The starting design was an antibody Fv directed against a bacterial molybdopterin synthase sulfur carrier subunit. It sat over the target's C-terminal tail, with binder loops reaching the surface on either side.

Target sequence: MIKINIEAFAILRDFFGKEFLEYEVPEGTTAQELLKLIAESYPQSEQILNVTRVAHRDEYLSHDEVLIENGSYALIPPVSGG

Starting design: VH: DVQLQESGPSLVKPSQTLSLTCSVTGDSVSRGYWSWIRKFPGNRLEYMGFVNVLGIIYYNPSLKSRISITRDTSKNQYYLDLNSVTTEDTATYYCANMDRGYWGQGTLVTVSA VL: DIVLTQSPATLSVTPGNSVSLSCRASQSVIIFLHWYQQKSHESPRLLIKYASTLMSGIPSRFSGSGSGTDFTLSINSVETEDFGMYFCQQSNDELVTFGGGTKLEIK

Co-folded model of the target and the binder:
């Protein structure tokens, strides 16, 4: 298990009830797999997470990019706020 | 607490460029979704565009040939430029973080000869 | 473009009665539908986001429902402070659009 930090935006912030989460995932977890794991923890977020991109250091990650220990990741829904 | 404030001219002549500034306090323009919206006489609202959390900008296609949205994270401001205005651009202009429900007070811009 | 059609255009109500305002989208917006109130000379005020999520500080007499193309804003026991314009707004597409509004006025 590795520890990562998540910043949530838009509807995800509301579903999680907070902007920042500390999350544990198996070593070797990809950006796509992270979204699936979060959807299991927050089932009402599943539809949004299916269209959400993961970003690191202000750039979108590819779906199969592997997460790193103590990495900071933003969850960015494709739709604007509102 | 977060505050947004529009600033710029209240009167612009046709064919000129309308330039507005949104000053943000209490939050960072490098985070979130930051928008420009205008309200025409007659209560019609039009979304003009936004900048997202990564700085990617999206424009309303009807304005794409003459609109520019930019930001300056060091000043915590973002900007609207609308080129080649006509009297049909007369409206109240708002800056907003619509995701969080933060809106500026709005500024009436009249385009008149 | 996703067109939002609000009905009725004007709704006259006696304070104390309940009302429902309709917003219909020309194609599905899933739950990316939001409701605003705007009174004369004020900025829009976000009431409901994502179809049914009530914003902090908004009275519980306001509620939202719907998904896909048909959405409703309900006001239970309208108060005099509730009169004004109500707009729906969708954010399912990169081009955000607003409905034409419903004017809520005293009967």

All structures and binding effects described here were computed, and none was measured. Residues are numbered sequentially along each chain, not by an antibody numbering scheme.

Heavy-chain V53 and L54 covered a patch that included target F9, A55, Y60 and I76, while light-chain I31, F32 and Y50 lay against target I11, I48 and V79. Heavy-chain Y33 and D99 and light-chain H34 met the tail, which ends in target S80, G81 and G82. Salt bridges included one from heavy-chain R31 to target E7.

The first design combined heavy-chain Y33->N, S35->A, L54->I and D99->E, and its predicted effect was positive. N33 gave up the tyrosine's hydrogen bond to the target P77 backbone, I54 kept the leucine's partners, and position 35 remained out of contact. The longer E99 retained a salt bridge to target R13 and added a hydrogen bond to the target A10 backbone. No single substitution could be credited, and all four entered the running best.

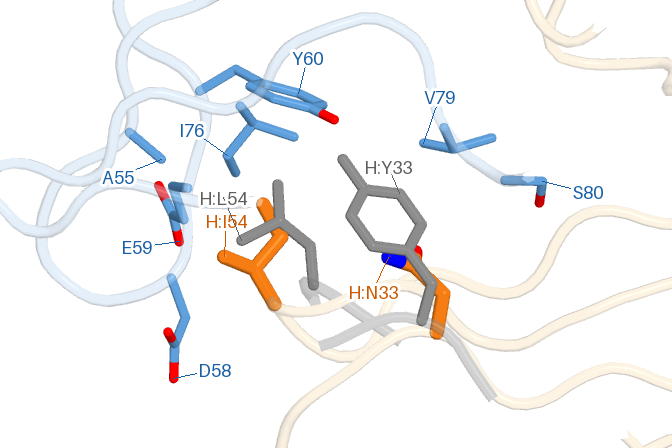
Heavy-chain L54->I and Y33->N near target A55, D58, Y60, I76, V79 and S80, with old side chains gray, new ones orange and target residues blue. Here and below, any dashes link polar atoms that lie close in one sampled model; the text goes by what most predictions agree on, which may be fewer bonds.

With heavy-chain I54->T and light-chain F32->Y, predicted affinity fell sharply. Both added a hydroxyl at largely nonpolar contacts, but the complex could not be modelled with confidence, so the cause remained uncertain. The pair was discarded.

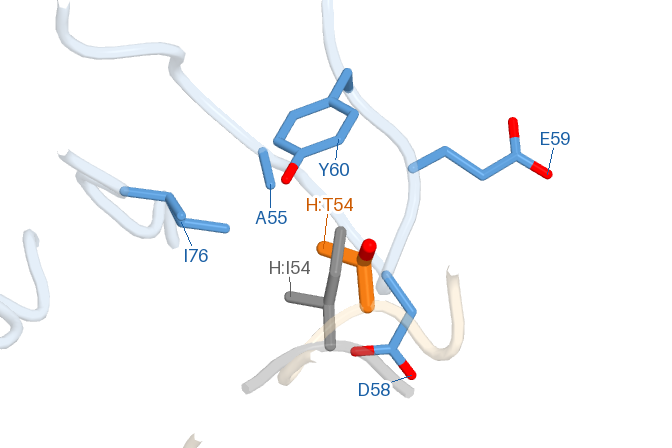
Heavy-chain I54->T beside target A55, D58, Y60 and I76.

Heavy-chain I54->V was computed to be unfavorable. In CDR-H2, isoleucine had touched target A55, D58, Y60 and I76, whereas valine reached only D58 and I76. One carbon shorter, it probably covered too little of the patch, and I54 stayed.

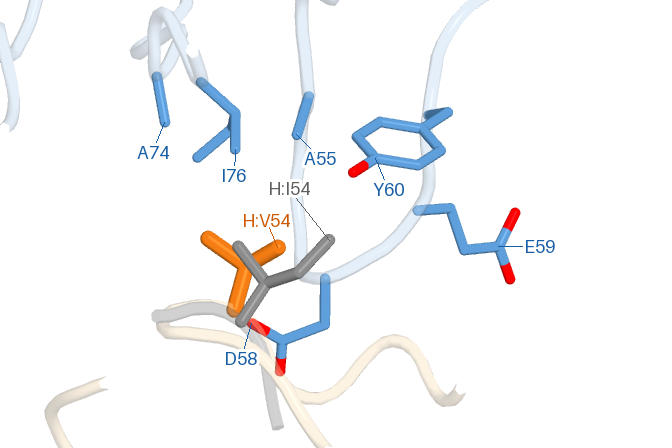
Heavy-chain I54->V among target A55, D58, Y60 and I76.

Predicted affinity rose with light-chain N92->L, in CDR-L3. Asparagine had only grazed target P78, while leucine settled against both P78 and the helical target residue V51. A nonpolar side chain presumably suited these hydrocarbon surfaces better, and L92 joined the running best.

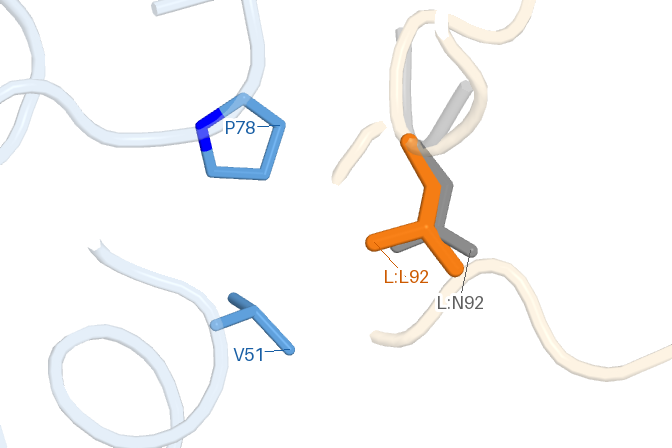
Light-chain N92->L next to target V51 and P78.

For light-chain F32->Y alone, the predicted effect was negative. The CDR-L1 phenylalanine had rested on target I48, V51 and P78, and tyrosine lost V51. Its hydroxyl may have been hard to accommodate in this nonpolar site, so F32 was retained.

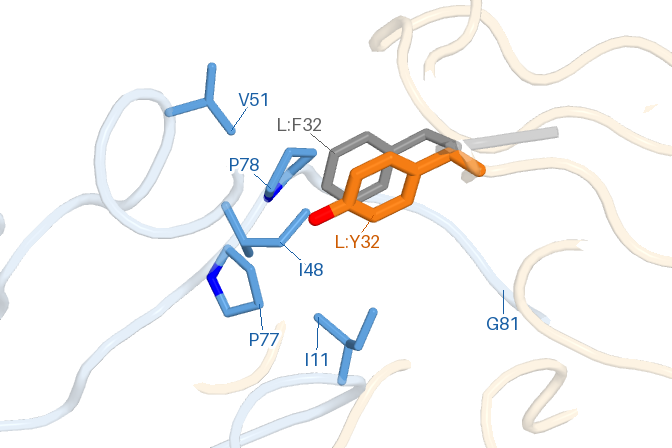
Light-chain F32->Y with target I48, V51 and P78.

Light-chain E94->D together with V96->N was computed to be favorable. These CDR-L3 positions had scarcely touched the target. Now D94 formed a salt bridge with target R53, and N96 hydrogen-bonded to the target G81 backbone. The pose shifted, bringing heavy-chain Y47 and F50 onto the terminal glycines and drawing heavy-chain I54 off target A55. Glycine leaves its backbone accessible, which suits both amide partners and flat rings. Both substitutions were carried forward, their separate contributions unknown.

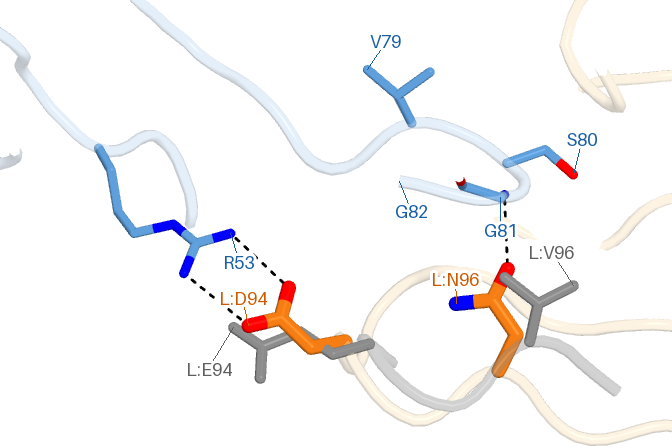
Light-chain V96->N and E94->D with target R53 and the tail from V79 to G82.

Heavy-chain N52->E lowered predicted affinity. Glutamate kept the CDR-H2 asparagine's hydrogen bond to target Y60 and added a salt bridge to target R53, so the contacts did not explain the loss. Possibly a second acid gained little from an arginine already paired with light-chain D94. N52 remained.

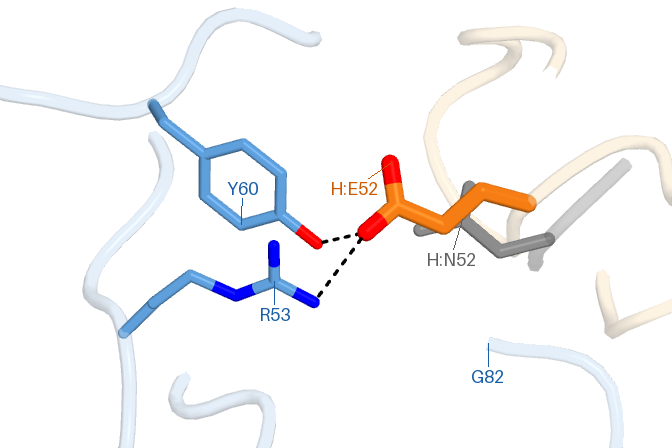
Heavy-chain N52->E near target R53, Y60 and G82.

The predicted effect of heavy-chain G32->N was positive. Neither residue made a lasting contact with the target, so any benefit was presumably indirect, perhaps a stiffening of CDR-H1 once the flexible glycine was replaced. This design became the running best.

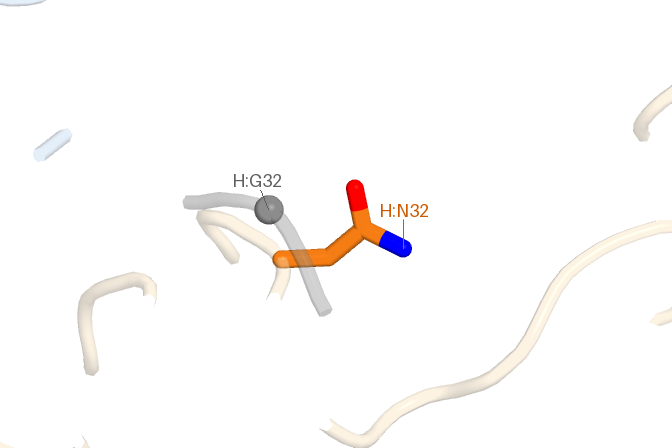
Heavy-chain G32->N, with no target residue close enough to be drawn.

A design carrying heavy-chain N33->Y, N52->H, I54->S and M98->Y was computed to be strongly unfavorable. Position 52 lost its hydrogen bond to target Y60, and the small S54 kept only a glancing contact with target D58. The new tyrosines both touched the tail, but the pose moved and heavy-chain Y47 and F50 left the glycines. Added bulk may have displaced the tail, although no substitution was isolated. None was kept.

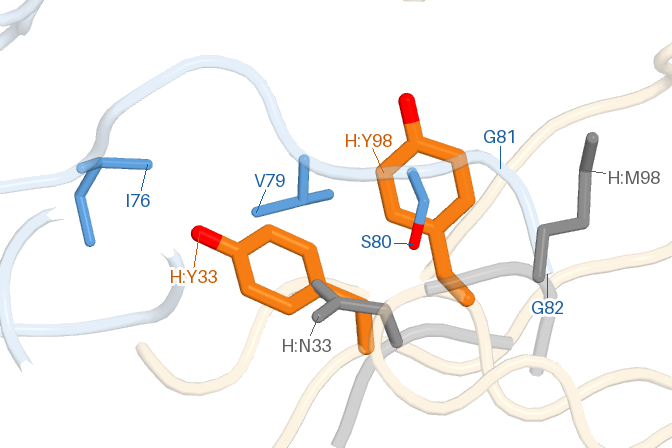
Heavy-chain M98->Y and N33->Y with target I76 and V79 to G82.

Predicted affinity fell with light-chain F32->W. Tryptophan preserved the contacts with target I48, V51 and P78 and added a hydrogen bond to the P78 backbone. However, light-chain I30 lost target V51 and light-chain I31 lost target I48. As with tyrosine, enlarging the ring seemed to disturb a close fit, and F32 stayed.

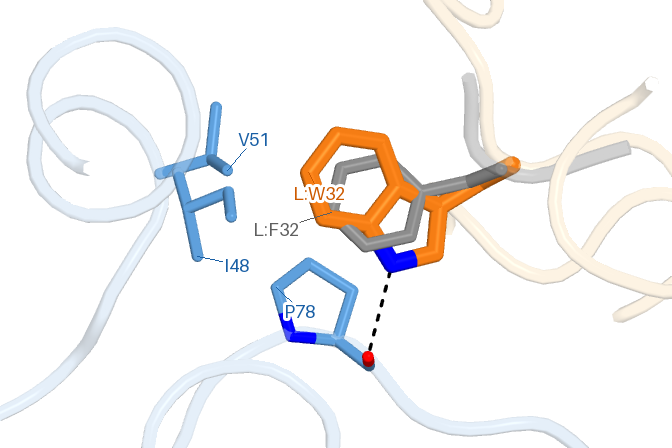
Light-chain F32->W against target I48, V51 and P78.

Heavy-chain I56->Y left predicted affinity essentially unchanged. Both side chains leaned on target Y60 from CDR-H2, suggesting that either an aliphatic or an aromatic surface served. The running best kept I56.

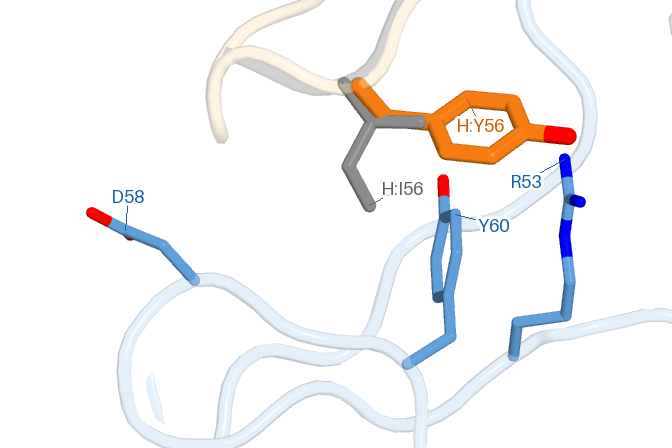
Heavy-chain I56->Y near target R53, D58 and Y60.

For light-chain F32->L with S91->K, the predicted effect was strongly negative. Leucine held target I48 but exchanged V51 and P78 for V79. Lysine hydrogen-bonded to the backbone of target G81 and G82, where serine had simply rested against target S80. The pose shifted, and heavy-chain Y47, N52 and M98 lost tail contacts. Either the missing ring or the long, charged side chain could have been responsible, and both substitutions were dropped.

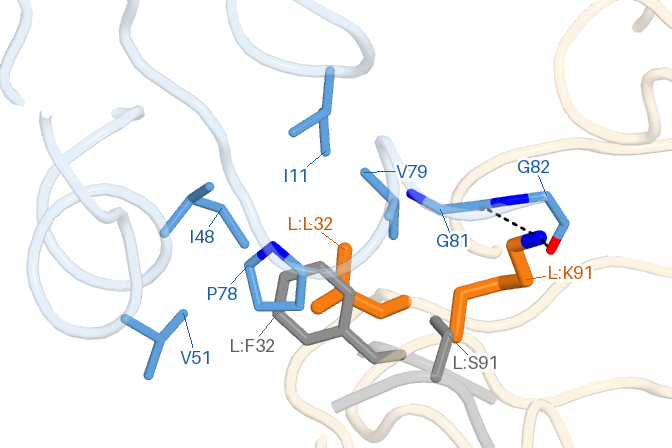
Light-chain F32->L and S91->K with target I48, V51, P78, V79, G81 and G82.

Heavy-chain F50->L produced a large fall in predicted affinity. The CDR-H2 ring had lain against target G81 and G82, whereas leucine touched S80 instead. Heavy-chain N33 and N52 also lost target G82, and light-chain Q89 lost its hydrogen bond to target S80. The flat ring probably helped seat the whole tail, and it was retained.

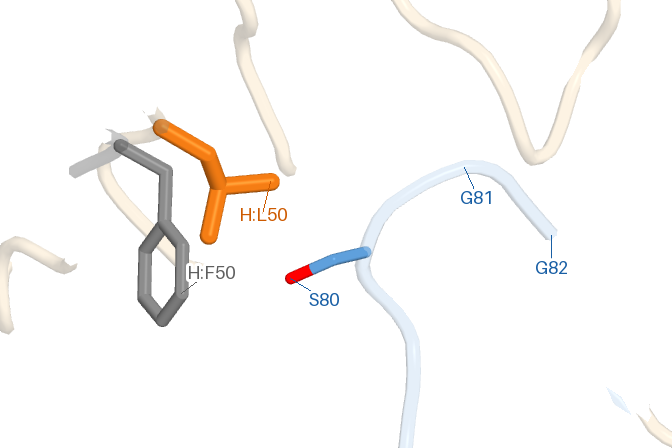
Heavy-chain F50->L beside target S80, G81 and G82.

Combining heavy-chain I54->R with light-chain I31->T, L92->M and N96->Q was computed to be highly unfavorable. Arginine formed salt bridges with target E7 and D58 but left Y60, and threonine lost the isoleucine's contact with target I48. M92 still met target V51, and Q96 still bonded to the tail backbone. The new polar contacts may not have repaid the lost nonpolar packing. The set was rejected, with no single cause established.

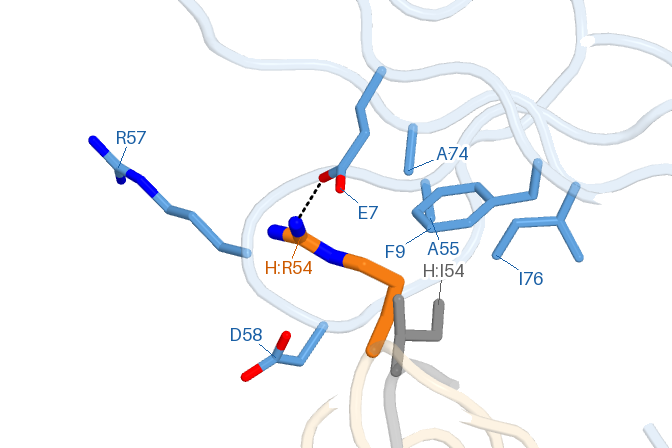
Heavy-chain I54->R with target E7, F9, D58, A74 and I76.

Predicted affinity dropped steeply with heavy-chain E99->L. In the running best, this CDR-H3 glutamate lay against target V79, and leucine did the same. Elsewhere, heavy-chain Y47 and F50 lost the terminal glycines. Glutamate may therefore have supported the tail's placement indirectly, though its own contact did not reveal how. E99 was kept.

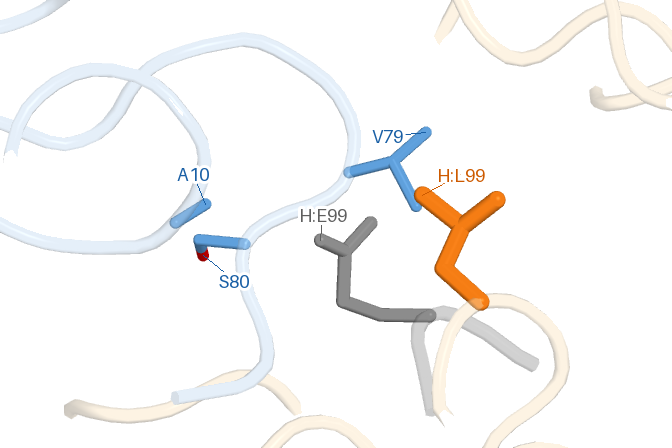
Heavy-chain E99->L near target A10, V79 and S80.

Heavy-chain F50->Y and V53->S, made with light-chain Y50->N and D94->Q, had a strongly negative predicted effect. The new heavy-chain tyrosine still covered the glycines, but the smaller, polar S53 and N50 all but lost target F9 and I11, respectively. Q94 reduced the salt bridge with target R53 to a hydrogen bond, and heavy-chain R31 lost its pairing with target E7. These losses plausibly added up, and the running best stood.

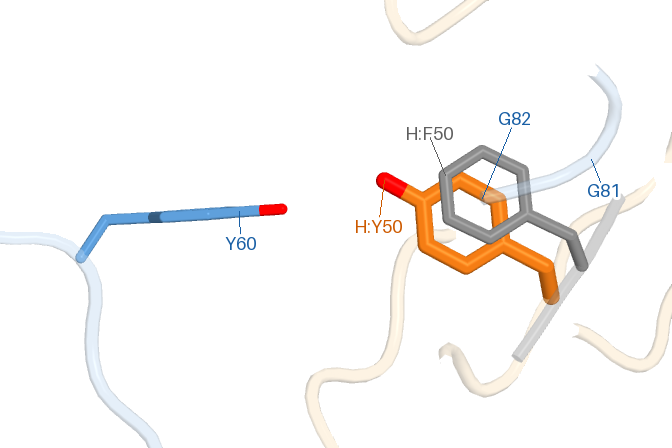
Heavy-chain F50->Y with target Y60, G81 and G82.

The best design overall carried heavy-chain G32->N, Y33->N, S35->A, L54->I and D99->E, and light-chain N92->L, E94->D and V96->N. Its predicted affinity was far above that of the start, and its interface was modelled with confidence.

Final design: VH: DVQLQESGPSLVKPSQTLSLTCSVTGDSVSRNNWAWIRKFPGNRLEYMGFVNVIGIIYYNPSLKSRISITRDTSKNQYYLDLNSVTTEDTATYYCANMERGYWGQGTLVTVSA VL: DIVLTQSPATLSVTPGNSVSLSCRASQSVIIFLHWYQQKSHESPRLLIKYASTLMSGIPSRFSGSGSGTDFTLSINSVETEDFGMYFCQQSLDDLNTFGGGTKLEIK

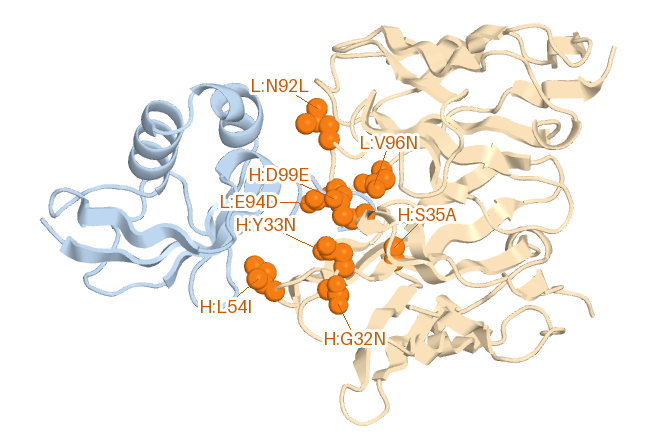
The whole final complex, with the target pale blue, the binder pale orange and the side chains that differ from the start as orange spheres.

For this target, the predictions favored a close enclosure of the C-terminal tail. That meant an aromatic ring at heavy-chain 50 against the glycines, glutamate rather than leucine at heavy-chain 99, and polar partners at light-chain H34, Q89 and N96. They also favored well-fitted nonpolar residues on either side: light-chain F32 and L92 on the surface around target V51, and isoleucine rather than valine at heavy-chain 54. Asparagine was preferred at heavy-chain 32 and 52, while heavy-chain 56 tolerated tyrosine. The salt bridge from light-chain D94 to target R53, like light-chain N96, was supported only by combined substitutions. The predictions argued against enlarging light-chain F32, trading nonpolar packing for polar groups, or accepting new hydrogen bonds and salt bridges at the cost of the tail's existing fit.